# Side-chain preferences of a minibinder against coenzyme PQQ synthesis protein D

The starting design is an 84-residue minibinder that lays two helices against coenzyme PQQ synthesis protein D from Oscillatoriales. All structures and outcomes described here are computed from models of the interface rather than measured.

Target sequence, possibly one domain of the protein: MNISFTQKVVLTDNFFLAEDEGGIFIVNAQQEGQDFLLDDVAAQMLFALVGSDSIQEAYEDILELEEVDPEVFKNDLLEYIEDLKNDGIIKIIHQKDKLYQEDMVS

Starting binder sequence: MRQERLFKAVETLFREAAELREVQKNDLPRFAELARKYFNFYMTQLRLRFSPAEIEEAKAELRRLVRELADDPDFIRTQLALAA

On the binder's first helix, Arg5 forms salt bridges with target Asp61 and Glu64, and Lys8 with target Asp53 and Glu57. Further along, binder Leu20 rests on target Phe16, while binder Val23 and Gln24 meet the target loop around Ala29. On the second helix, Lys37, Asn40 and Thr44 line the target strand around Glu19, and binder Phe41, Tyr42 and Gln45 gather at Phe47 in a target helix. Binder Arg49 forms another salt bridge with target Asp61.

Each mutant is made from, and compared with, the best sequence so far, called the working design.

## R30M

R30M, in the binder's second helix, is predicted to weaken binding greatly. Arg30 has no persistent contact with the target, yet with methionine here the binder cannot be placed reliably. The contacts do not explain the loss, and arginine is retained.

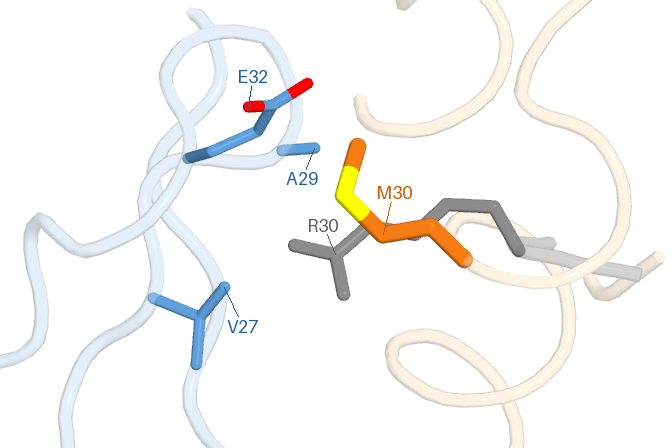
R30M overlaid on the earlier pose, with the old side chain in gray, the new in orange, and target Val27, Ala29 and Glu32 in blue. In every panel, a dashed line is a polar contact in that particular model; the text counts only contacts that most of the models share.

## A18V

With A18V, predicted affinity is far lower. Binder Ala18, in the first helix, does not consistently touch the target, and the mutant gives no dependable model of the complex. The bulkier, β-branched valine may disturb the binder's own helix, although no interface contact shows this. Alanine stays.

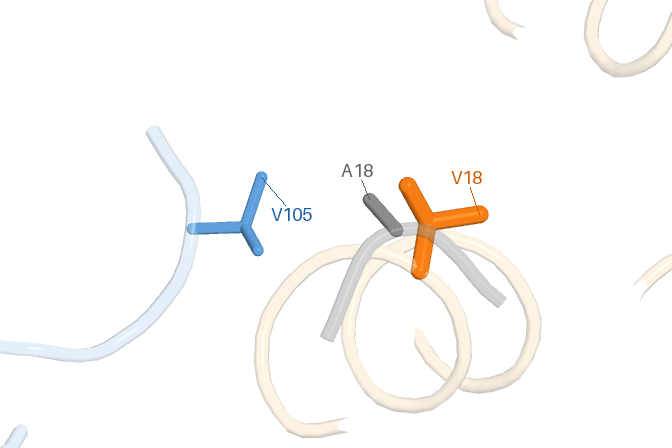
A18V overlaid on the earlier pose, with target Val105.

## F41R and L48I

The combination of F41R and L48I scores far below the working design and is dropped. In the second helix, Phe41 lies against target Leu17, Ala18, Ile24 and Phe47, whereas binder Leu48 only grazes target Gln44 and Leu65. The mutant's position on the target is uncertain. Placing a charge in a hydrophobic patch is a plausible cause, but the two mutations cannot be separated.

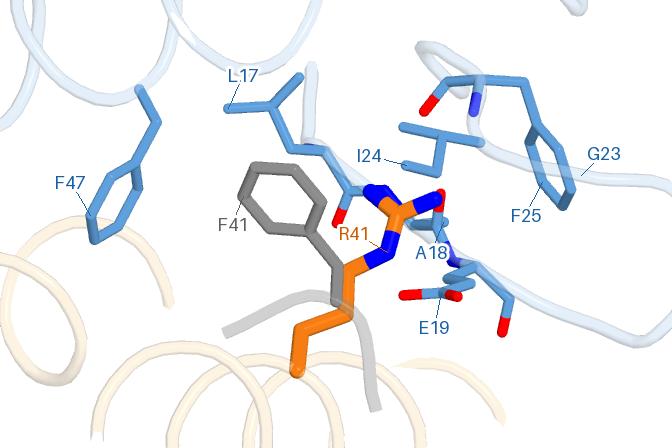
F41R overlaid on the earlier pose, with target residues including Leu17, Ala18, Ile24 and Phe47.

## N40M

N40M is expected to reduce affinity sharply. Binder Asn40 sits against target Glu19, and the methionine mutant has no reliably modelled binding mode. A small polar amide may suit this acidic neighbour better than a long nonpolar chain does. The starting sequence remains the working design.

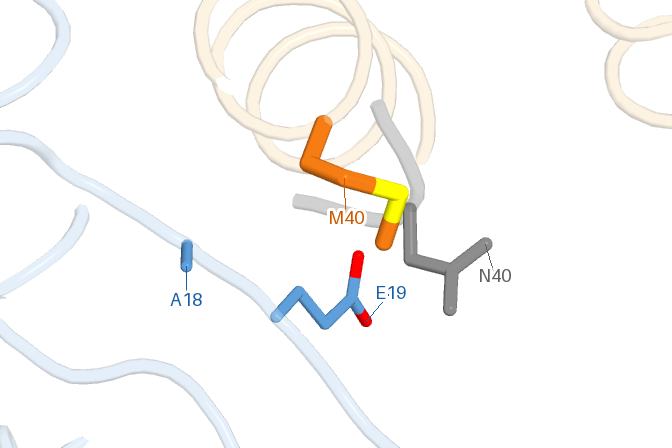
N40M with target Ala18 and Glu19.

## E19R

E19R is predicted to strengthen binding greatly, and the mutant becomes the working design. In the binder's first helix, Glu19 only brushes target Phe16. Arginine packs against that ring and hydrogen bonds to the backbone of target Thr12, Asp13 and Phe15. Its guanidinium group can donate to backbone carbonyls, as a carboxylate cannot, which probably explains the gain. Elsewhere, binder Tyr38 comes to rest on target Leu17, and binder Val23 leaves target Ala29.

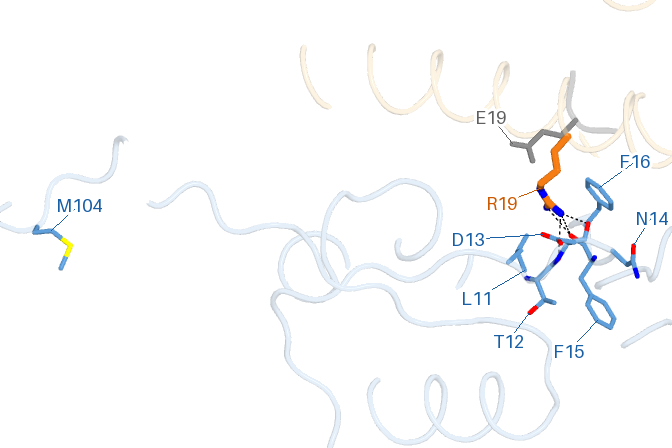
E19R with target residues including Thr12, Asp13, Phe15 and Phe16.

## F41I

F41I leaves predicted affinity about the same. Isoleucine preserves the contacts with target Leu17, Ala18 and Ile24 but no longer reaches Phe47, and some contacts made by binder Lys8, Thr44 and Arg49 also lapse. Hydrophobic cover of the target strands appears to matter more here than an aromatic ring. The working design keeps phenylalanine.

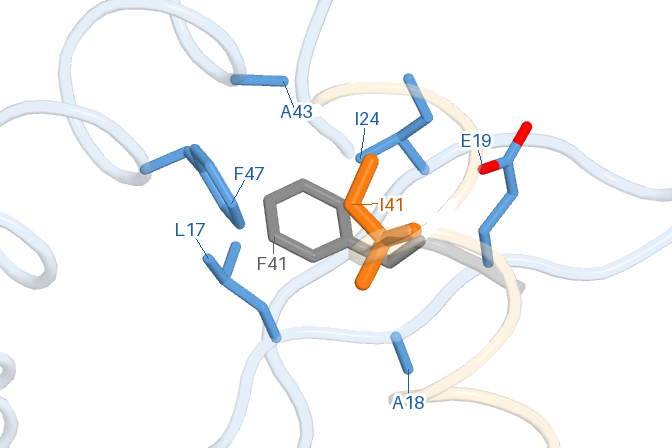
F41I with target residues including Leu17, Ala18, Ile24 and Phe47.

## Q45H

Predicted affinity is much lower with Q45H, so glutamine stays. Both side chains lie against Gln44 and Phe47 of the target helix. The differences arise elsewhere: binder Tyr38 loses target Leu17, and binder Arg49 loses a hydrogen bond to the backbone of target Gln44. The rigid imidazole may fit less readily than a flexible amide and so shift the second helix.

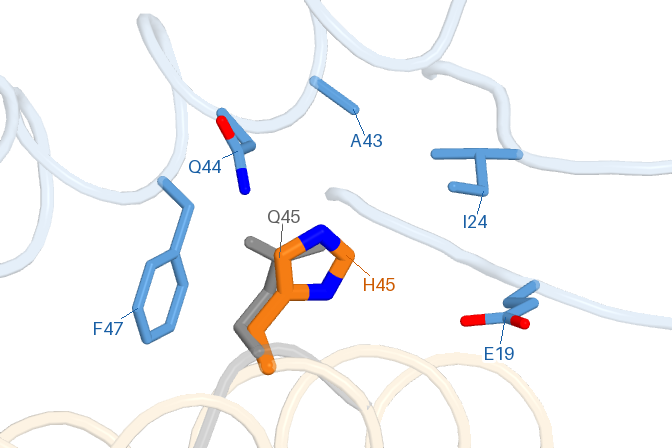
Q45H with target residues including Gln44 and Phe47.

## Q24R and L34F

Together, Q24R and L34F are predicted to weaken binding, and neither is kept. Like the glutamine it replaces, binder Arg24 touches target Ala29 and hydrogen bonds to its backbone. At binder position 34, leucine's contact with target Ala29 gives way to a phenylalanine contact with Val27. The larger ring may fit poorly beside this loop, but the added charge could also be responsible.

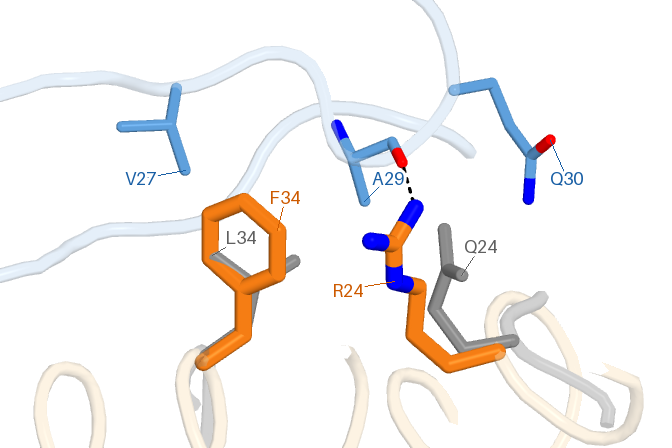
Q24R and L34F with target Val27, Ala29 and Gln30.

## Q24W and Q45V

The mutant carrying Q24W and Q45V scores far below the working design and is set aside. Binder Trp24 still touches target Ala29 but lacks the hydrogen bond to its backbone, while binder Val45 keeps target Phe47 and loses Gln44. Binder Arg19 also gives up its bond to target Thr12, and binder Val23 and Leu34 lose target Gln30 and Ala29, respectively. Crowding at the loop, a shorter reach toward the target helix, or both could underlie the result.

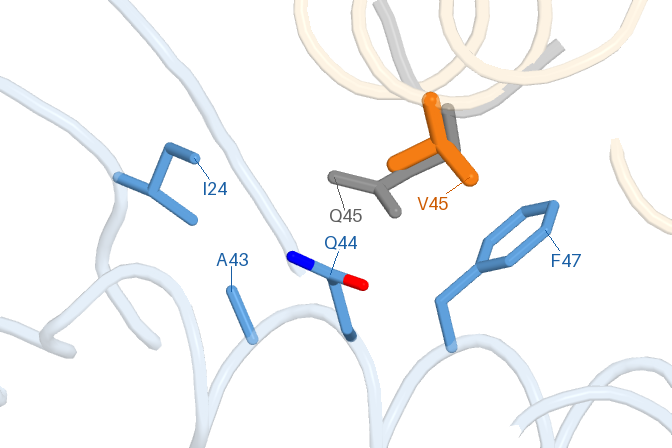
Q45V with target Ile24, Ala43, Gln44 and Phe47.

## A9F and Q24L

A9F and Q24L are jointly expected to enhance affinity, and both enter the working design. Where binder Ala9 has no lasting contact, phenylalanine reaches from the first helix to target Phe47, Gly51 and Asp61. Binder Leu24 stays against target Ala29, without glutamine's hydrogen bond. In addition, binder Arg30 bonds to the backbone of target Asn28 and binder Leu46 meets target Phe47, while binder Asn40 loses a bond to the backbone of target Glu19. Extra buried nonpolar surface is a likely explanation, though neither mutation is tested alone.

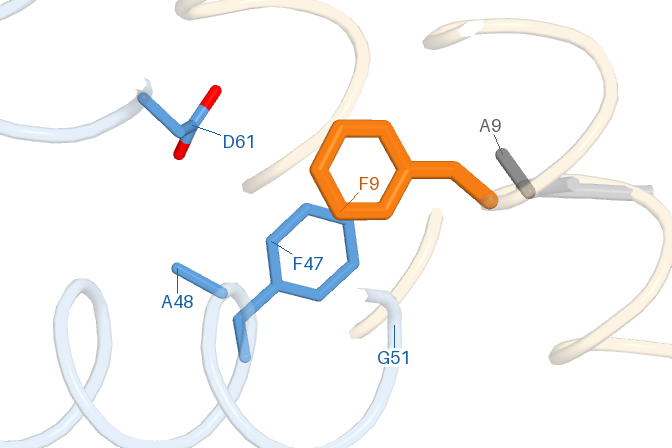
A9F with target Phe47, Ala48, Gly51 and Asp61.

## K37E

Predicted affinity is higher with K37E, which is carried forward. Binder Lys37 touches target Ala18, forms a salt bridge with Asp20 and shares a main-chain hydrogen bond with Glu19. Glutamate keeps the Ala18 contact and the main-chain bond and adds packing against target Glu19, but brings a like charge close to Asp20. Contacts also lapse elsewhere, including binder Phe9 with target Asp61 and binder Glu16 with target Val50. These changes do not readily explain the gain, since charge pairing alone would favor lysine.

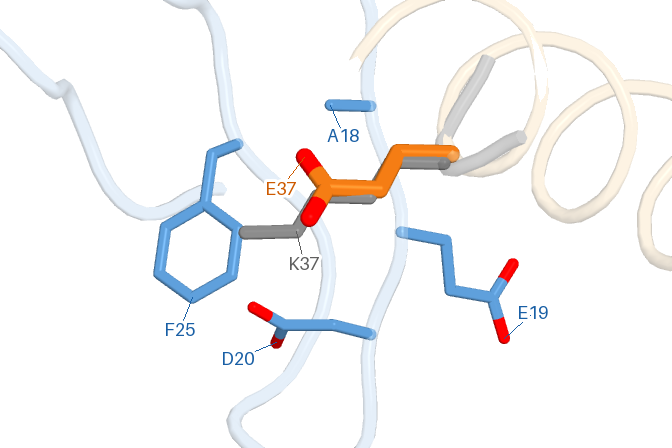
K37E with target Ala18, Glu19, Asp20 and Phe25.

## Y38Q

Y38Q scores above the working design and is adopted. Binder Tyr38 rests on target Leu17, whereas glutamine only skims Phe16, Leu17 and Ala18 on that strand. No new interaction accounts for the improvement. One possibility is that a smaller side chain lets the second helix settle more comfortably against the strand.

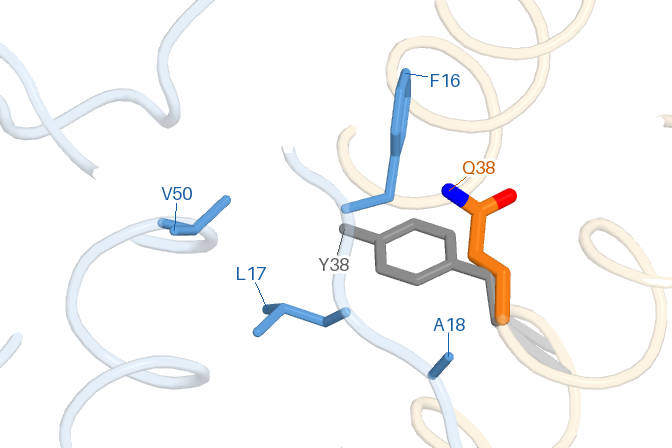
Y38Q with target Phe16, Leu17, Ala18 and Val50.

## K8N

K8N makes little difference to predicted affinity and is not taken up. Binder Lys8 forms salt bridges with target Asp53 and Glu57, while the shorter, neutral asparagine makes only glancing contact with target Gly51 and Asp53. The bridges may contribute little overall, as is common when water competes for charged groups.

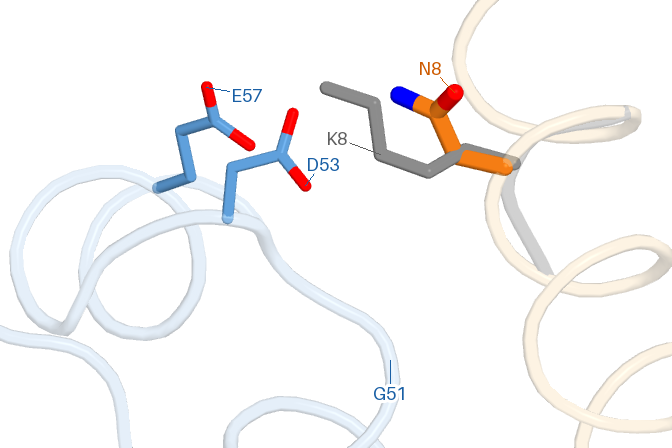
K8N with target Gly51, Asp53 and Glu57.

## Q45R

The Q45R mutant scores level with the working design, which retains glutamine. Arginine stays against target Phe47 and adds a salt bridge to target Glu19. Around that glutamate, binder Asn40 and Phe41 gain contact, while binder Glu37 loses its packing and Thr44 its hydrogen bond. Binder Leu48 also leaves target Gln44. The gains and losses appear to cancel.

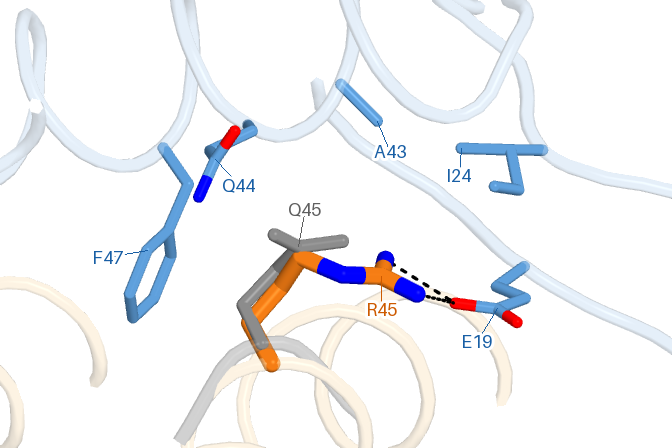
Q45R with target residues including Glu19, Gln44 and Phe47.

## L46W

L46W is expected to leave affinity essentially unchanged. Leucine and tryptophan both lie against target Phe47, and binder Glu16 regains contact with target Val50. The larger indole seems to offer no advantage at this site, so leucine remains.

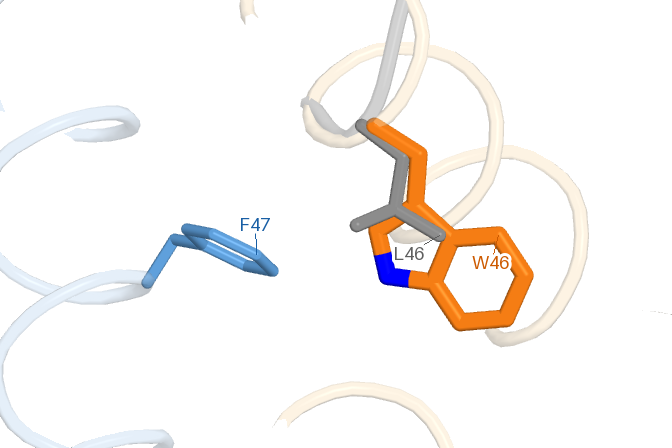
L46W with target Phe47.

## E37L

With E37L, predicted affinity is about the same, and glutamate is kept. Leucine preserves the packing against target Ala18, Glu19 and Asp20 and the main-chain bond to Glu19, while removing the like charge. Binder Gln45 also regains target Gln44. That acidic and nonpolar residues perform alike suggests this position works through its backbone and packing, with no need for a negative charge.

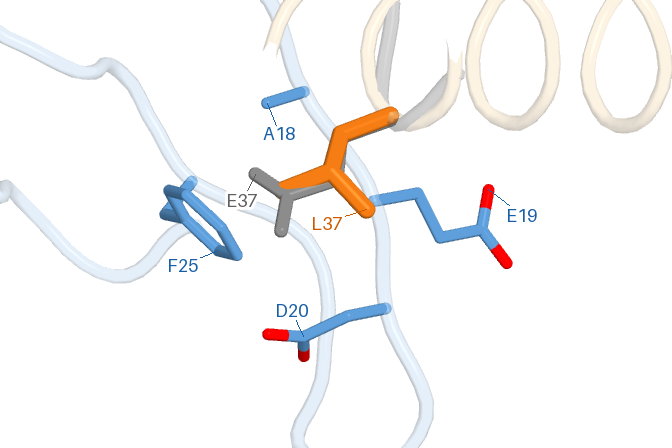
E37L with target Ala18, Glu19, Asp20 and Phe25.

## Q38V

Q38V scores on a par with the working design, which is left as it is. Valine, like glutamine, makes only light contact with target Phe16, Leu17 and Ala18. The earlier gain at this position therefore seems to come from removing tyrosine rather than from adding an amide.

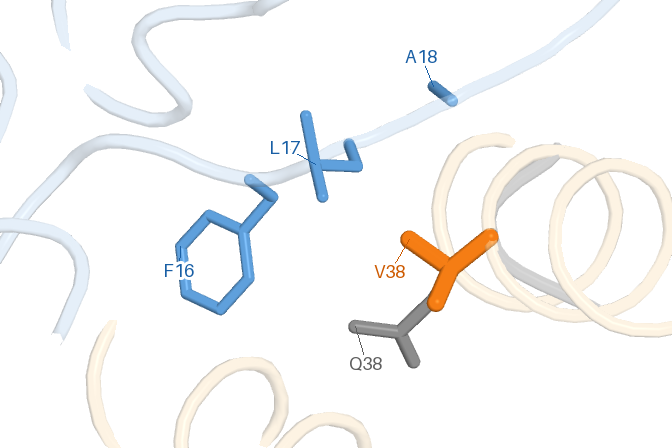
Q38V with target Phe16, Leu17 and Ala18.

## E16D and R30L

Combining E16D with R30L has no appreciable effect on predicted affinity, and neither is adopted. Either acid at binder position 16 scarcely reaches target Leu11 and Phe16. Binder Leu30 grazes target Ala29 and lacks arginine's hydrogen bonds to the backbone of Asn28 and Ala29, and binder Leu34 loses its Ala29 contact. Those interactions appear dispensable here. The contrast with R30M may reflect the changed background or the accompanying mutation, but the contacts do not resolve it.

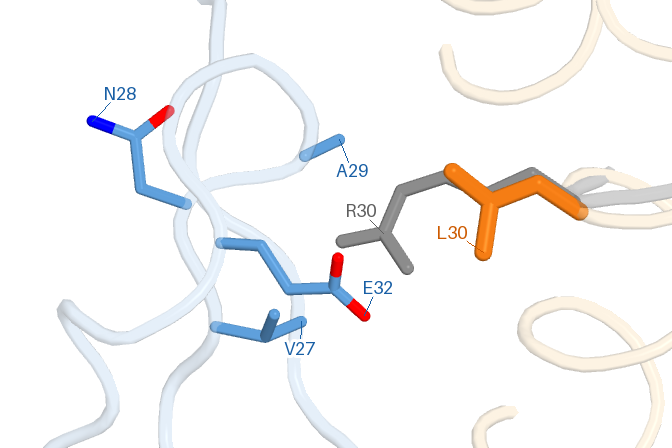
R30L with target Val27, Asn28, Ala29 and Glu32.

## The design with A9F, E19R, Q24L, K37E and Y38Q

The best design carries A9F, E19R, Q24L, K37E and Y38Q. Its predicted affinity is far higher than that of the starting design, and its interface is modelled with confidence.

Final binder sequence: MRQERLFKFVETLFREAARLREVLKNDLPRFAELAREQFNFYMTQLRLRFSPAEIEEAKAELRRLVRELADDPDFIRTQLALAA

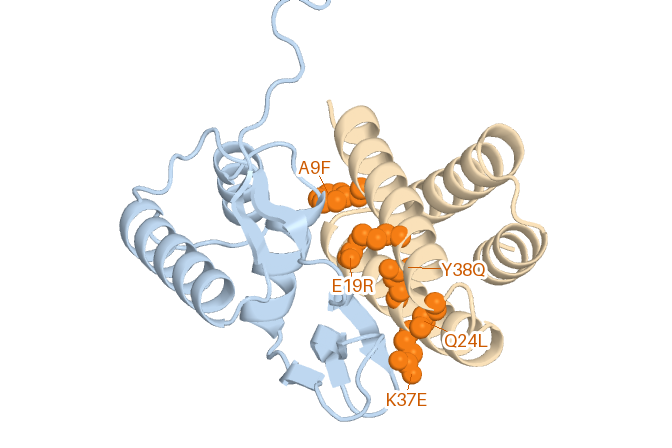
The final complex, with the target in pale blue, the binder in pale orange and the side chains that differ from the start as orange spheres.

On the binder's first helix, the predictions most clearly favor arginine at position 19, where it bonds to the target backbone and lies against Phe16. They also favor Phe9 and Leu24 as a pair, facing target Phe47 and Ala29, respectively. Binder Arg5 and Lys8 meet acidic target residues, although the lysine can give way to asparagine.

On the second helix, the predictions favor a hydrophobic residue at position 41, phenylalanine or isoleucine, and a long, flexible polar one at 45, glutamine or arginine. Position 37 pairs with the target strand through its backbone and accepts glutamate or leucine. Position 38 suits glutamine or valine, and 46 leucine or tryptophan.

The predictions disfavor Glu19, Lys37, Tyr38 and His45 in the binder, along with the pairs F41R with L48I, Q24R with L34F, and Q24W with Q45V. In the starting background they also argue against A18V, R30M and N40M. Overall, they favor hydrogen bonds to the target loop at Thr12 and Asp13 and well-fitted nonpolar packing, and show no net benefit from the salt bridges at binder positions 8, 37 and 45.